Mutations at the interface of a nanobody and a bacterial nucleotidyl transferase domain protein

The starting design was a nanobody modelled against helices and neighbouring strands of a bacterial polymerase nucleotidyl transferase domain-containing protein. All structures and binding effects described here were predicted by computation, and none was measured in an experiment.

Target sequence: MKAIRRATQKEIKDLSEQIAREFHPTKIILFGSYAHGKPSWDSDVDLLIVMPFKGRPNRQAVEIRSRIDTPVALDLLVRTPQQVSQRLAMGDTFMCDILERGEVVYEAHN

Starting nanobody: QVQLQESGGGLVQAGGSLRLSCAASGNISSVKLMGWYRQAPGKEREFVAAILTDGTAYYADSVKGRFTISRDNAKNTVYLQMNSLKPEDTAVYYCASISESYWGQGTQVTVSS

Here is the predicted structure of the unmutated complex.
């Protein structure tokens, strides 16, 4: 069971760096209450991980979770760049908000 | 509170190129996700491309590899370079502030065979 407390910015940064080393995403975006709200003690850290992968996004999220060890309460959304484009094409306001108001915490240089 | 003005449309032969421009004005400090949509007669408006202030771009499958979206943040202008144009690209093209749902008046692109 994960400890119920606010994650620190250092913990979020360290987590993002760990994910980047293991999975080589193109971009990780912090969204939700930790990015632009007032997180409570029970808020999850919400991350969008943009990366290439095959198969279902929820299986990719499970794989990432299985490889990281963190006390942080974490909610992962994993999408390929093409899936991001597809959501924008559908007019998905949730994806638009993540891209507009989220905080980029990792970005690859190629 | 945001005004968007498209330009650069016109008539072009298949295989040709056009560059669309979209000048933004007004309260634009909060507008980070800009893009282009298009609407052919009798069809629903469809997404073409979007770009963030950091230059990250997203494309519809139908235009990927042929169209390039770019922006000049100093001029508050977004561009759509359209290459290898096909008759299927014929539409009114709209610039948009996607998150704020502001739209331009549209510019006609007609691609003749």
């Amino acid at each position: 069971m994960k400890a119920i407390r606010r994650a620190t910015q250092k913990e979020i940064k360290d987590l993002s760096e760990q994910i980047a080393r293991e999975f080589h995403p193109t971009k990780i975006i912090l969204f939700g209450s930790y990015a632009h709200g007032k997180p409570s003690w029970d808020s999850d850290v919400d991350l969008l991980i943009v990366m290439p992968f095959k198969g279902r996004p929820n299986r990719q999220a499970v794989e990432i979770r299985s490889r990281i060890d963190t006390p942080v309460a974490l909610d992962l959304l994993v999408r390929t760049p093409q899936q991001v484009s597809q959501r924008l094409a559908m007019g998905d306001t949730f994806m638009c908000d993540i891209l507009e108001r989220g905080e980029v915490v990792y970005e690859a240089h190629n | 509170q945001v005004q968007l003005q498209e330009s650069g449309g016109g008539l072009v032969q298949a295989g040709g190129s056009l560059r669309l421009s979209c000048a933004a004005s007004g309260n634009i400090s909060s507008v980070k996700l800009m893009g282009w949509y298009r609407q052919a007669p009798g069809k629903e408006r469809e997404f073409v491309a979007a770009i963030l202030t950091d230059g990250t771009a997203y494309y519809a499958d139908s235009v990927k590899g042929r169209f390039t979206i770019s922006r000049d943040n100093a001029k508050n202008t977004v561009y759509l370079q359209m290459n290898s144009l096909k008759p299927e690209d014929t539409a009114v093209y709209y610039c948009a502030s996607i998150s704020e749902s502001y739209w331009g008046q549209g510019t006609q692109v007609t691609v003749s065979s």

Residues were numbered sequentially along each chain, without an antibody scheme. In CDR1, the backbones of Lys32 and Leu33 hydrogen-bonded to target Glu100, which Ser99 of CDR3 also contacted. Binder Leu33, Phe47, Leu52 and Tyr58 covered a largely nonpolar patch formed by target Val84, Ser85, Leu88, Ala89, Cys96 and Leu99. In CDR2, Asp54 and Thr56 engaged target Lys27, while binder Tyr59 and Asp61 hydrogen-bonded to target Ser85 and Gln82, respectively.

1. The first candidate carried leucine in place of Lys32, which lay against target Glu100 and bonded to it through the backbone. It ranked lower than the starting design. No reliable binding arrangement emerged, perhaps because a nonpolar side chain suited this acidic neighbour less well than lysine.

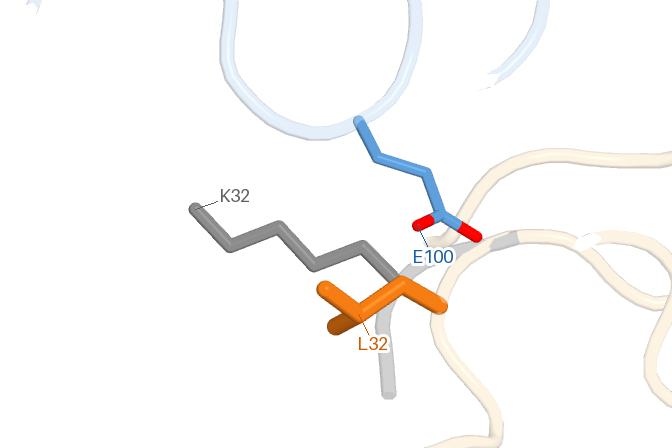
Leucine (orange) in place of binder Lys32 (gray), with target Glu100 (blue). In every panel, a dashed line is a polar contact in that particular model; some don't hold up in repeat predictions, and the text doesn't count them.

2. Methionine in place of Val31, which only grazed target Glu100, was combined with glutamate in place of Lys32, which rested on it. The predicted effect was strongly negative. The nanobody could not be placed with confidence; repulsion between the glutamates was plausible, although the mutations were not tested separately.

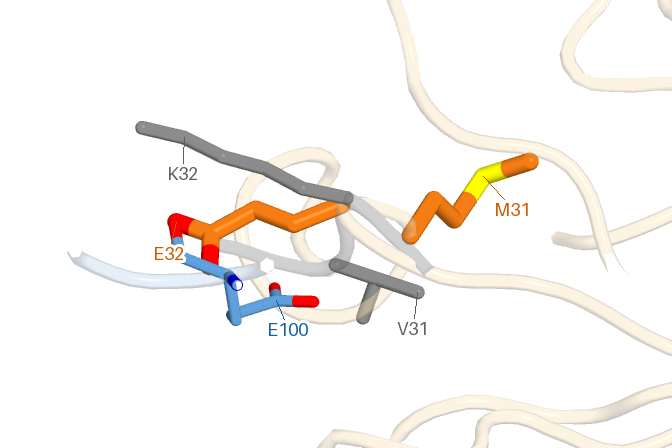
Glutamate in place of Lys32 and methionine in place of Val31, overlaid on the earlier pose beside target Glu100.

3. Phenylalanine in place of Lys32 changed the same neighbour of target Glu100. This candidate was predicted to bind much more weakly. Its position was uncertain, and a bulky ring probably offered the carboxylate little in exchange for the lost amine.

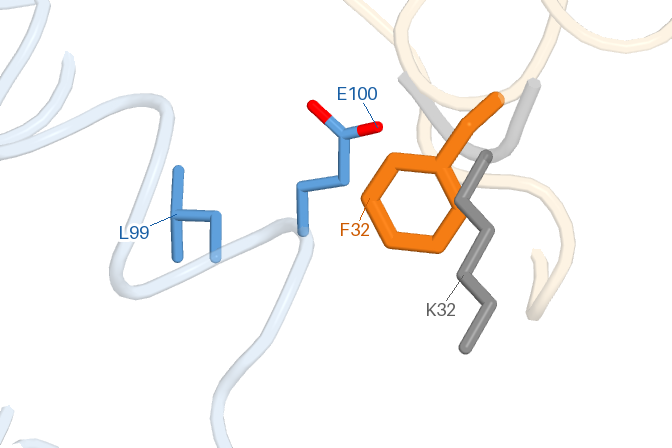
Phenylalanine in place of Lys32, with target Leu99 and Glu100.

4. Valine in place of Thr56 altered a CDR2 residue that hydrogen-bonded to target Lys27. The mutation was predicted to impair binding severely, leaving no dependable pose. Valine resembles threonine in shape but lacks its hydroxyl, which suggested that this polar group mattered.

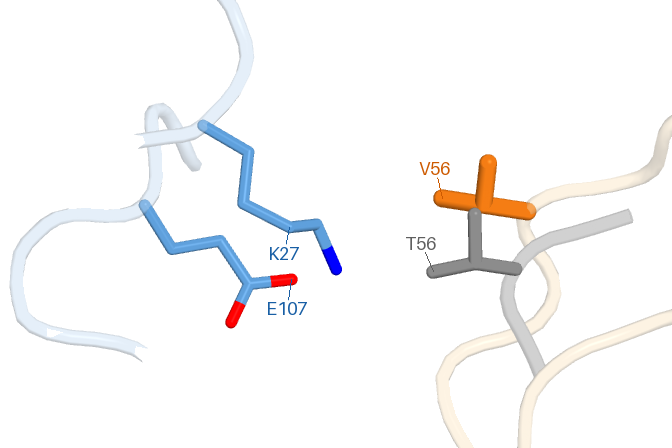
Valine in place of Thr56, with target Lys27 and Glu107.

5. Glycine in place of Ser30 and isoleucine in place of Val31 changed CDR1 residues in marginal contact with target Glu100. The candidate ranked higher and became the current lead. Both new residues remained peripheral, so their contacts did not explain the gain.

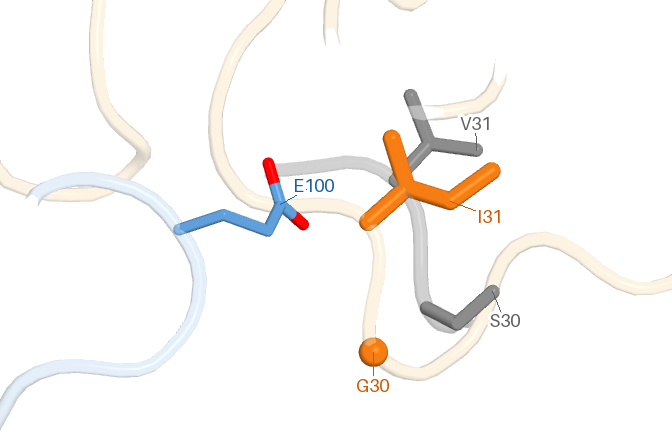
Glycine in place of Ser30 and isoleucine in place of Val31, with target Glu100.

6. Leucine in place of Lys32 was tried on this new lead, where the lysine kept its earlier contacts and also bonded to the backbone of target Glu100 and Gly102. The candidate ranked far lower. It had no convincing pose, consistent with a side chain unable to form hydrogen bonds.

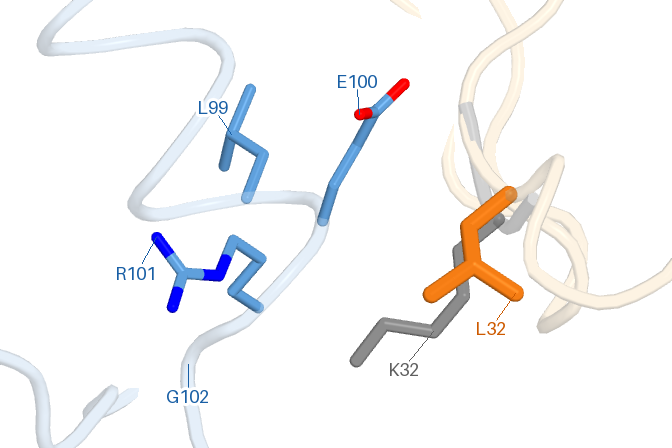
Leucine in place of Lys32, with target Leu99, Glu100, Arg101 and Gly102.

7. Lysine in place of Ile31, at the fringe of target Glu100, accompanied tyrosine in place of Asp54, which formed a salt bridge with target Lys27 near the like-charged Glu107. Together they were predicted to impair binding greatly. The complex was poorly defined; losing the salt bridge may have outweighed any relief of repulsion, though Lys31 could also have contributed.

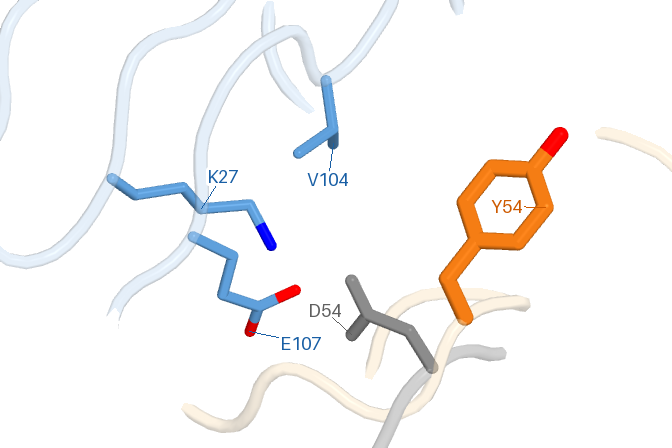
Tyrosine in place of Asp54, with target Lys27, Val104 and Glu107.

8. This candidate had alanine in place of Ile31, which brushed target Glu100, and asparagine in place of Ser99, which sat against it. The predicted effect was negative. Ala31 stayed marginal, while Asn99 touched target Cys96 and Glu100 and bonded to the Cys96 backbone. Binder Asp61 lost its bond to target Gln82, but no single cause could be identified.

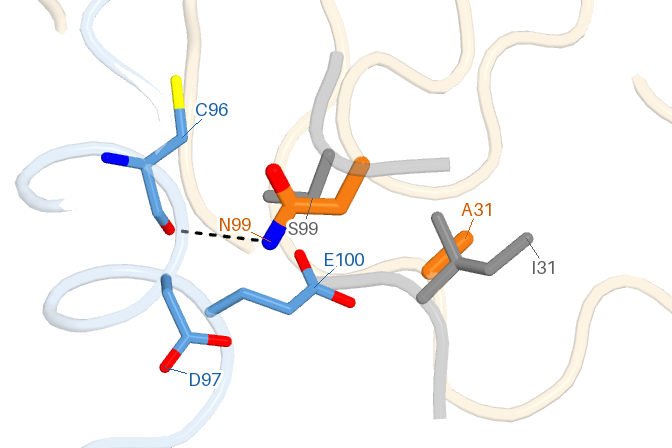
Asparagine in place of Ser99 and alanine in place of Ile31, with target Cys96, Asp97 and Glu100.

9. Asparagine in place of Lys32 changed the hydrogen-bonding partner of target Glu100 and Gly102. The candidate ranked about the same, and the current lead was retained. Asn32 still lay against Glu100, kept its backbone bond to it, and bonded to the backbone of target Leu99. The binder's own Glu100 gained a salt bridge with target Arg101 but approached the like-charged target Glu100. A neutral hydrogen-bond donor therefore seemed able to stand in for lysine.

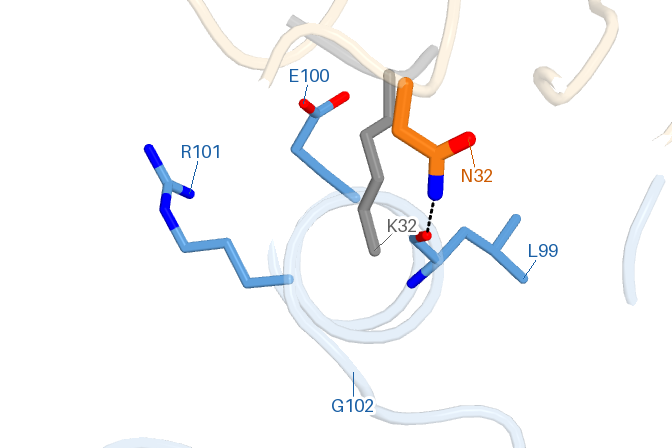
Asparagine in place of Lys32, with target Leu99, Glu100, Arg101 and Gly102.

10. Tyrosine was put in place of both Thr56, which touched and hydrogen-bonded to target Lys27, and Ile98, which scarcely reached target Cys96. The nanobody was predicted to bind far more weakly. Its placement was unreliable, possibly because the threonine bond was lost or either ring caused crowding.

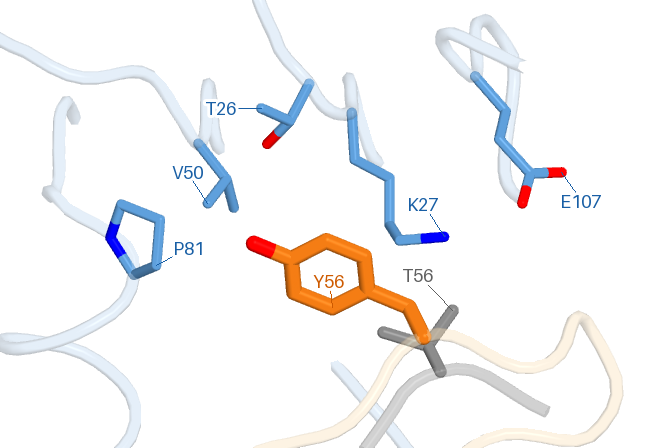
Tyrosine in place of Thr56, with target residues including Lys27, Pro81 and Glu107.

11. Glycine in place of Tyr58 changed the CDR2 residue lying across target Val84, Ser85, Leu88 and Leu99. The candidate ranked much lower, with no credible pose. Removing the ring probably uncovered the nonpolar patch, and glycine may also have loosened the backbone.

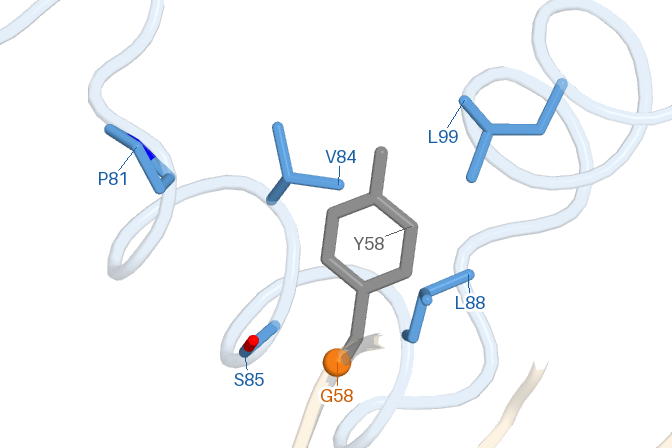
Glycine in place of Tyr58, overlaid on the earlier pose near target Val84, Ser85, Leu88 and Leu99.

12. Serine in place of Ile31 revisited the position that skimmed target Glu100. This candidate was predicted to bind more tightly and became the current lead. Ser31 made equally little contact, while binder Lys32 lost its bond to the target Glu100 backbone and binder Asp61 its bond to target Gln82. These changes left the improvement unexplained.

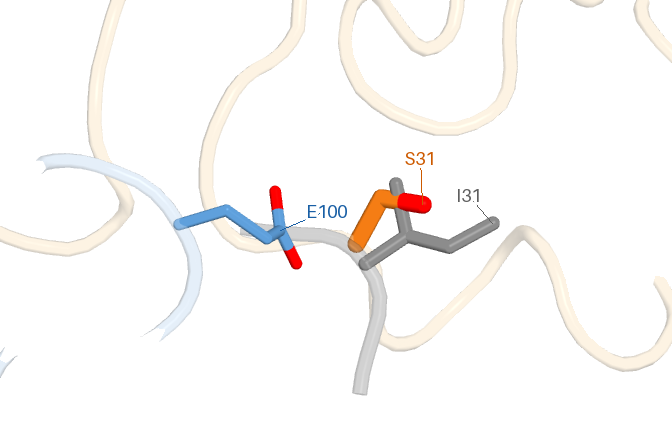
Serine in place of Ile31, with target Glu100.

13. Asparagine was introduced in place of both Tyr58, which covered target Val84, Ser85 and Leu88, and Ser99, which now bonded to the target Cys96 backbone and touched target Glu100. The predicted effect was large and negative. No clear binding mode remained, plausibly through loss of the aromatic surface, although Asn99 may have shared responsibility.

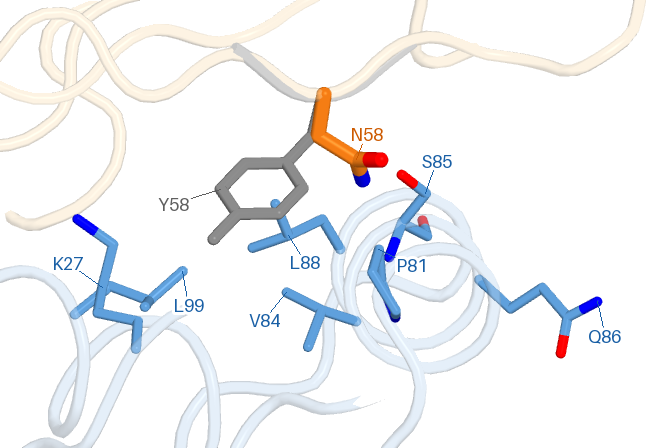
Asparagine in place of Tyr58, overlaid on the earlier pose near target Val84, Ser85, Leu88 and Leu99.

14. Serine in place of Thr53 and tyrosine in place of the binder's Glu100 changed residues with no persistent target contact. The pair was predicted to improve binding and was carried forward as the current lead. Ser53 still made no steady contact, whereas Tyr100 rested against target Glu100. Added packing and the removal of an acid near an acidic site offered a likely explanation, but neither mutation was tested alone.

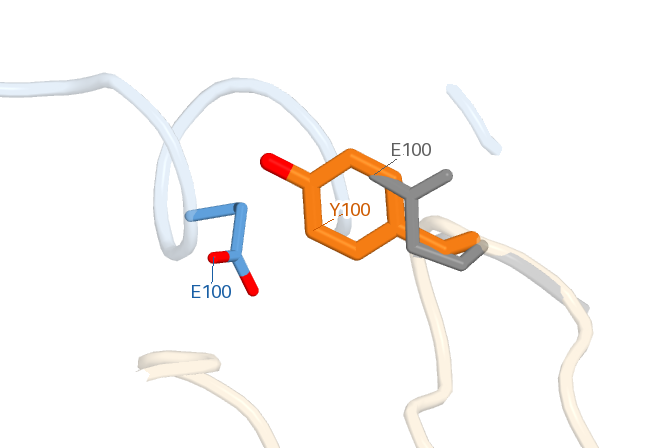
Tyrosine in place of binder Glu100, with target Glu100.

15. Isoleucine in place of Ser31 again altered the light contact with target Glu100. Predicted binding was essentially unchanged, so the current lead kept serine. Ile31 remained peripheral, and binder Lys32 regained its bond to the target Glu100 backbone. The earlier advantage of serine apparently depended on the surrounding sequence.

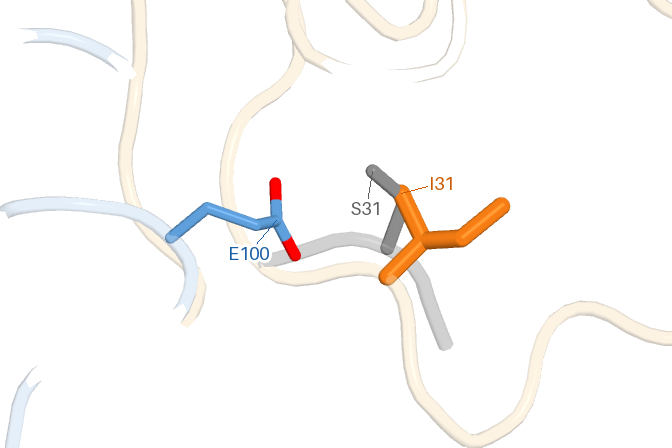
Isoleucine in place of Ser31, with target Glu100.

16. Asparagine in place of Ser31, which hardly met target Glu100, came with glutamate in place of Tyr58, which lay on target Val84, Ser85 and Leu88. The candidate ranked far lower and could not be positioned reliably. A carboxylate would be costly to bury against this patch, though its effect was not isolated.

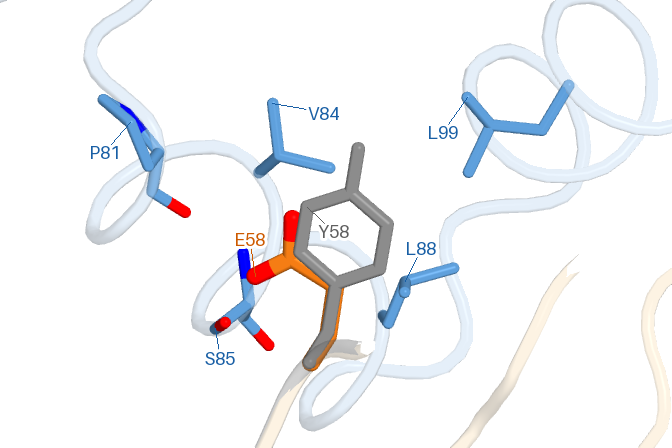
Glutamate in place of Tyr58, overlaid on the earlier pose near target Val84, Ser85, Leu88 and Leu99.

17. Arginine in place of Lys32 was paired with methionine in place of Leu33. Both original residues bonded through their backbones to target Glu100; the lysine also bonded to target Gly102, and the leucine nestled against target Cys96 and Leu99. The candidate was predicted to bind much more weakly. No trustworthy pose was found despite the conserved charge and hydrophobicity, suggesting that shape mattered at one or both positions.

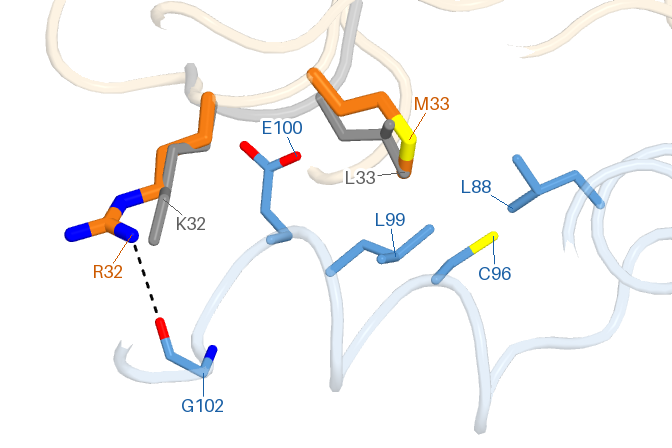
Methionine in place of Leu33 and arginine in place of Lys32, with target Leu88, Cys96, Leu99, Glu100 and Gly102.

The best design overall was candidate 14: QVQLQESGGGLVQAGGSLRLSCAASGNISGSKLMGWYRQAPGKEREFVAAILSDGTAYYADSVKGRFTISRDNAKNTVYLQMNSLKPEDTAVYYCASISYSYWGQGTQVTVSS

It carried glycine in place of Ser30, serine in place of Val31, serine in place of Thr53 and tyrosine in place of Glu100. It ranked far higher than the starting design, although its interface was predicted with only moderate confidence.

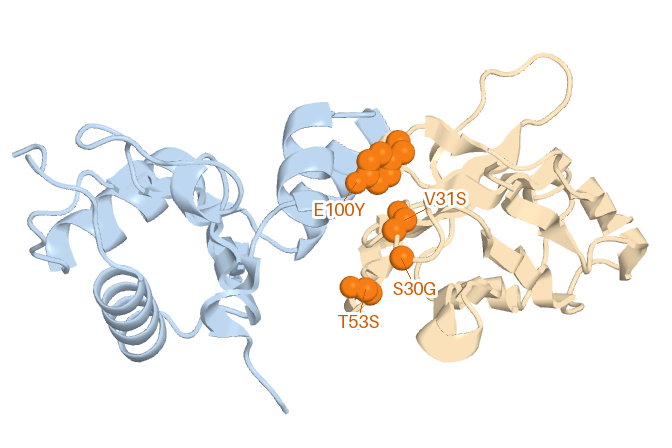
The final complex, with the target pale blue, the binder pale orange and side chains differing from the start as orange spheres.

Overall, the predictions favored keeping the central contacts and varying their surroundings. The target's nonpolar patch appeared to need a large ring such as binder Tyr58, supported by hydrophobic Leu33, Phe47 and Leu52, of which the last two were never mutated. Target Lys27 was best served by an acid at binder position 54 and a small hydroxyl-bearing residue at 56. Around target Glu100, the favored designs kept backbone bonds from binder positions 32 and 33, lysine or asparagine at 32, and serine at 99.

Predicted gains came at the periphery, in candidates with small residues at binder positions 30, 31 and 53 and tyrosine at 100, mostly as paired mutations. The predictions argued against nonpolar residues at 32, losing the hydroxyl at 56 and removing the ring at 58. On the weaker evidence of combined mutations, they also disfavored glutamate at 32, tyrosine at 54 or 56, and even a conservative exchange of Lys32 and Leu33 together.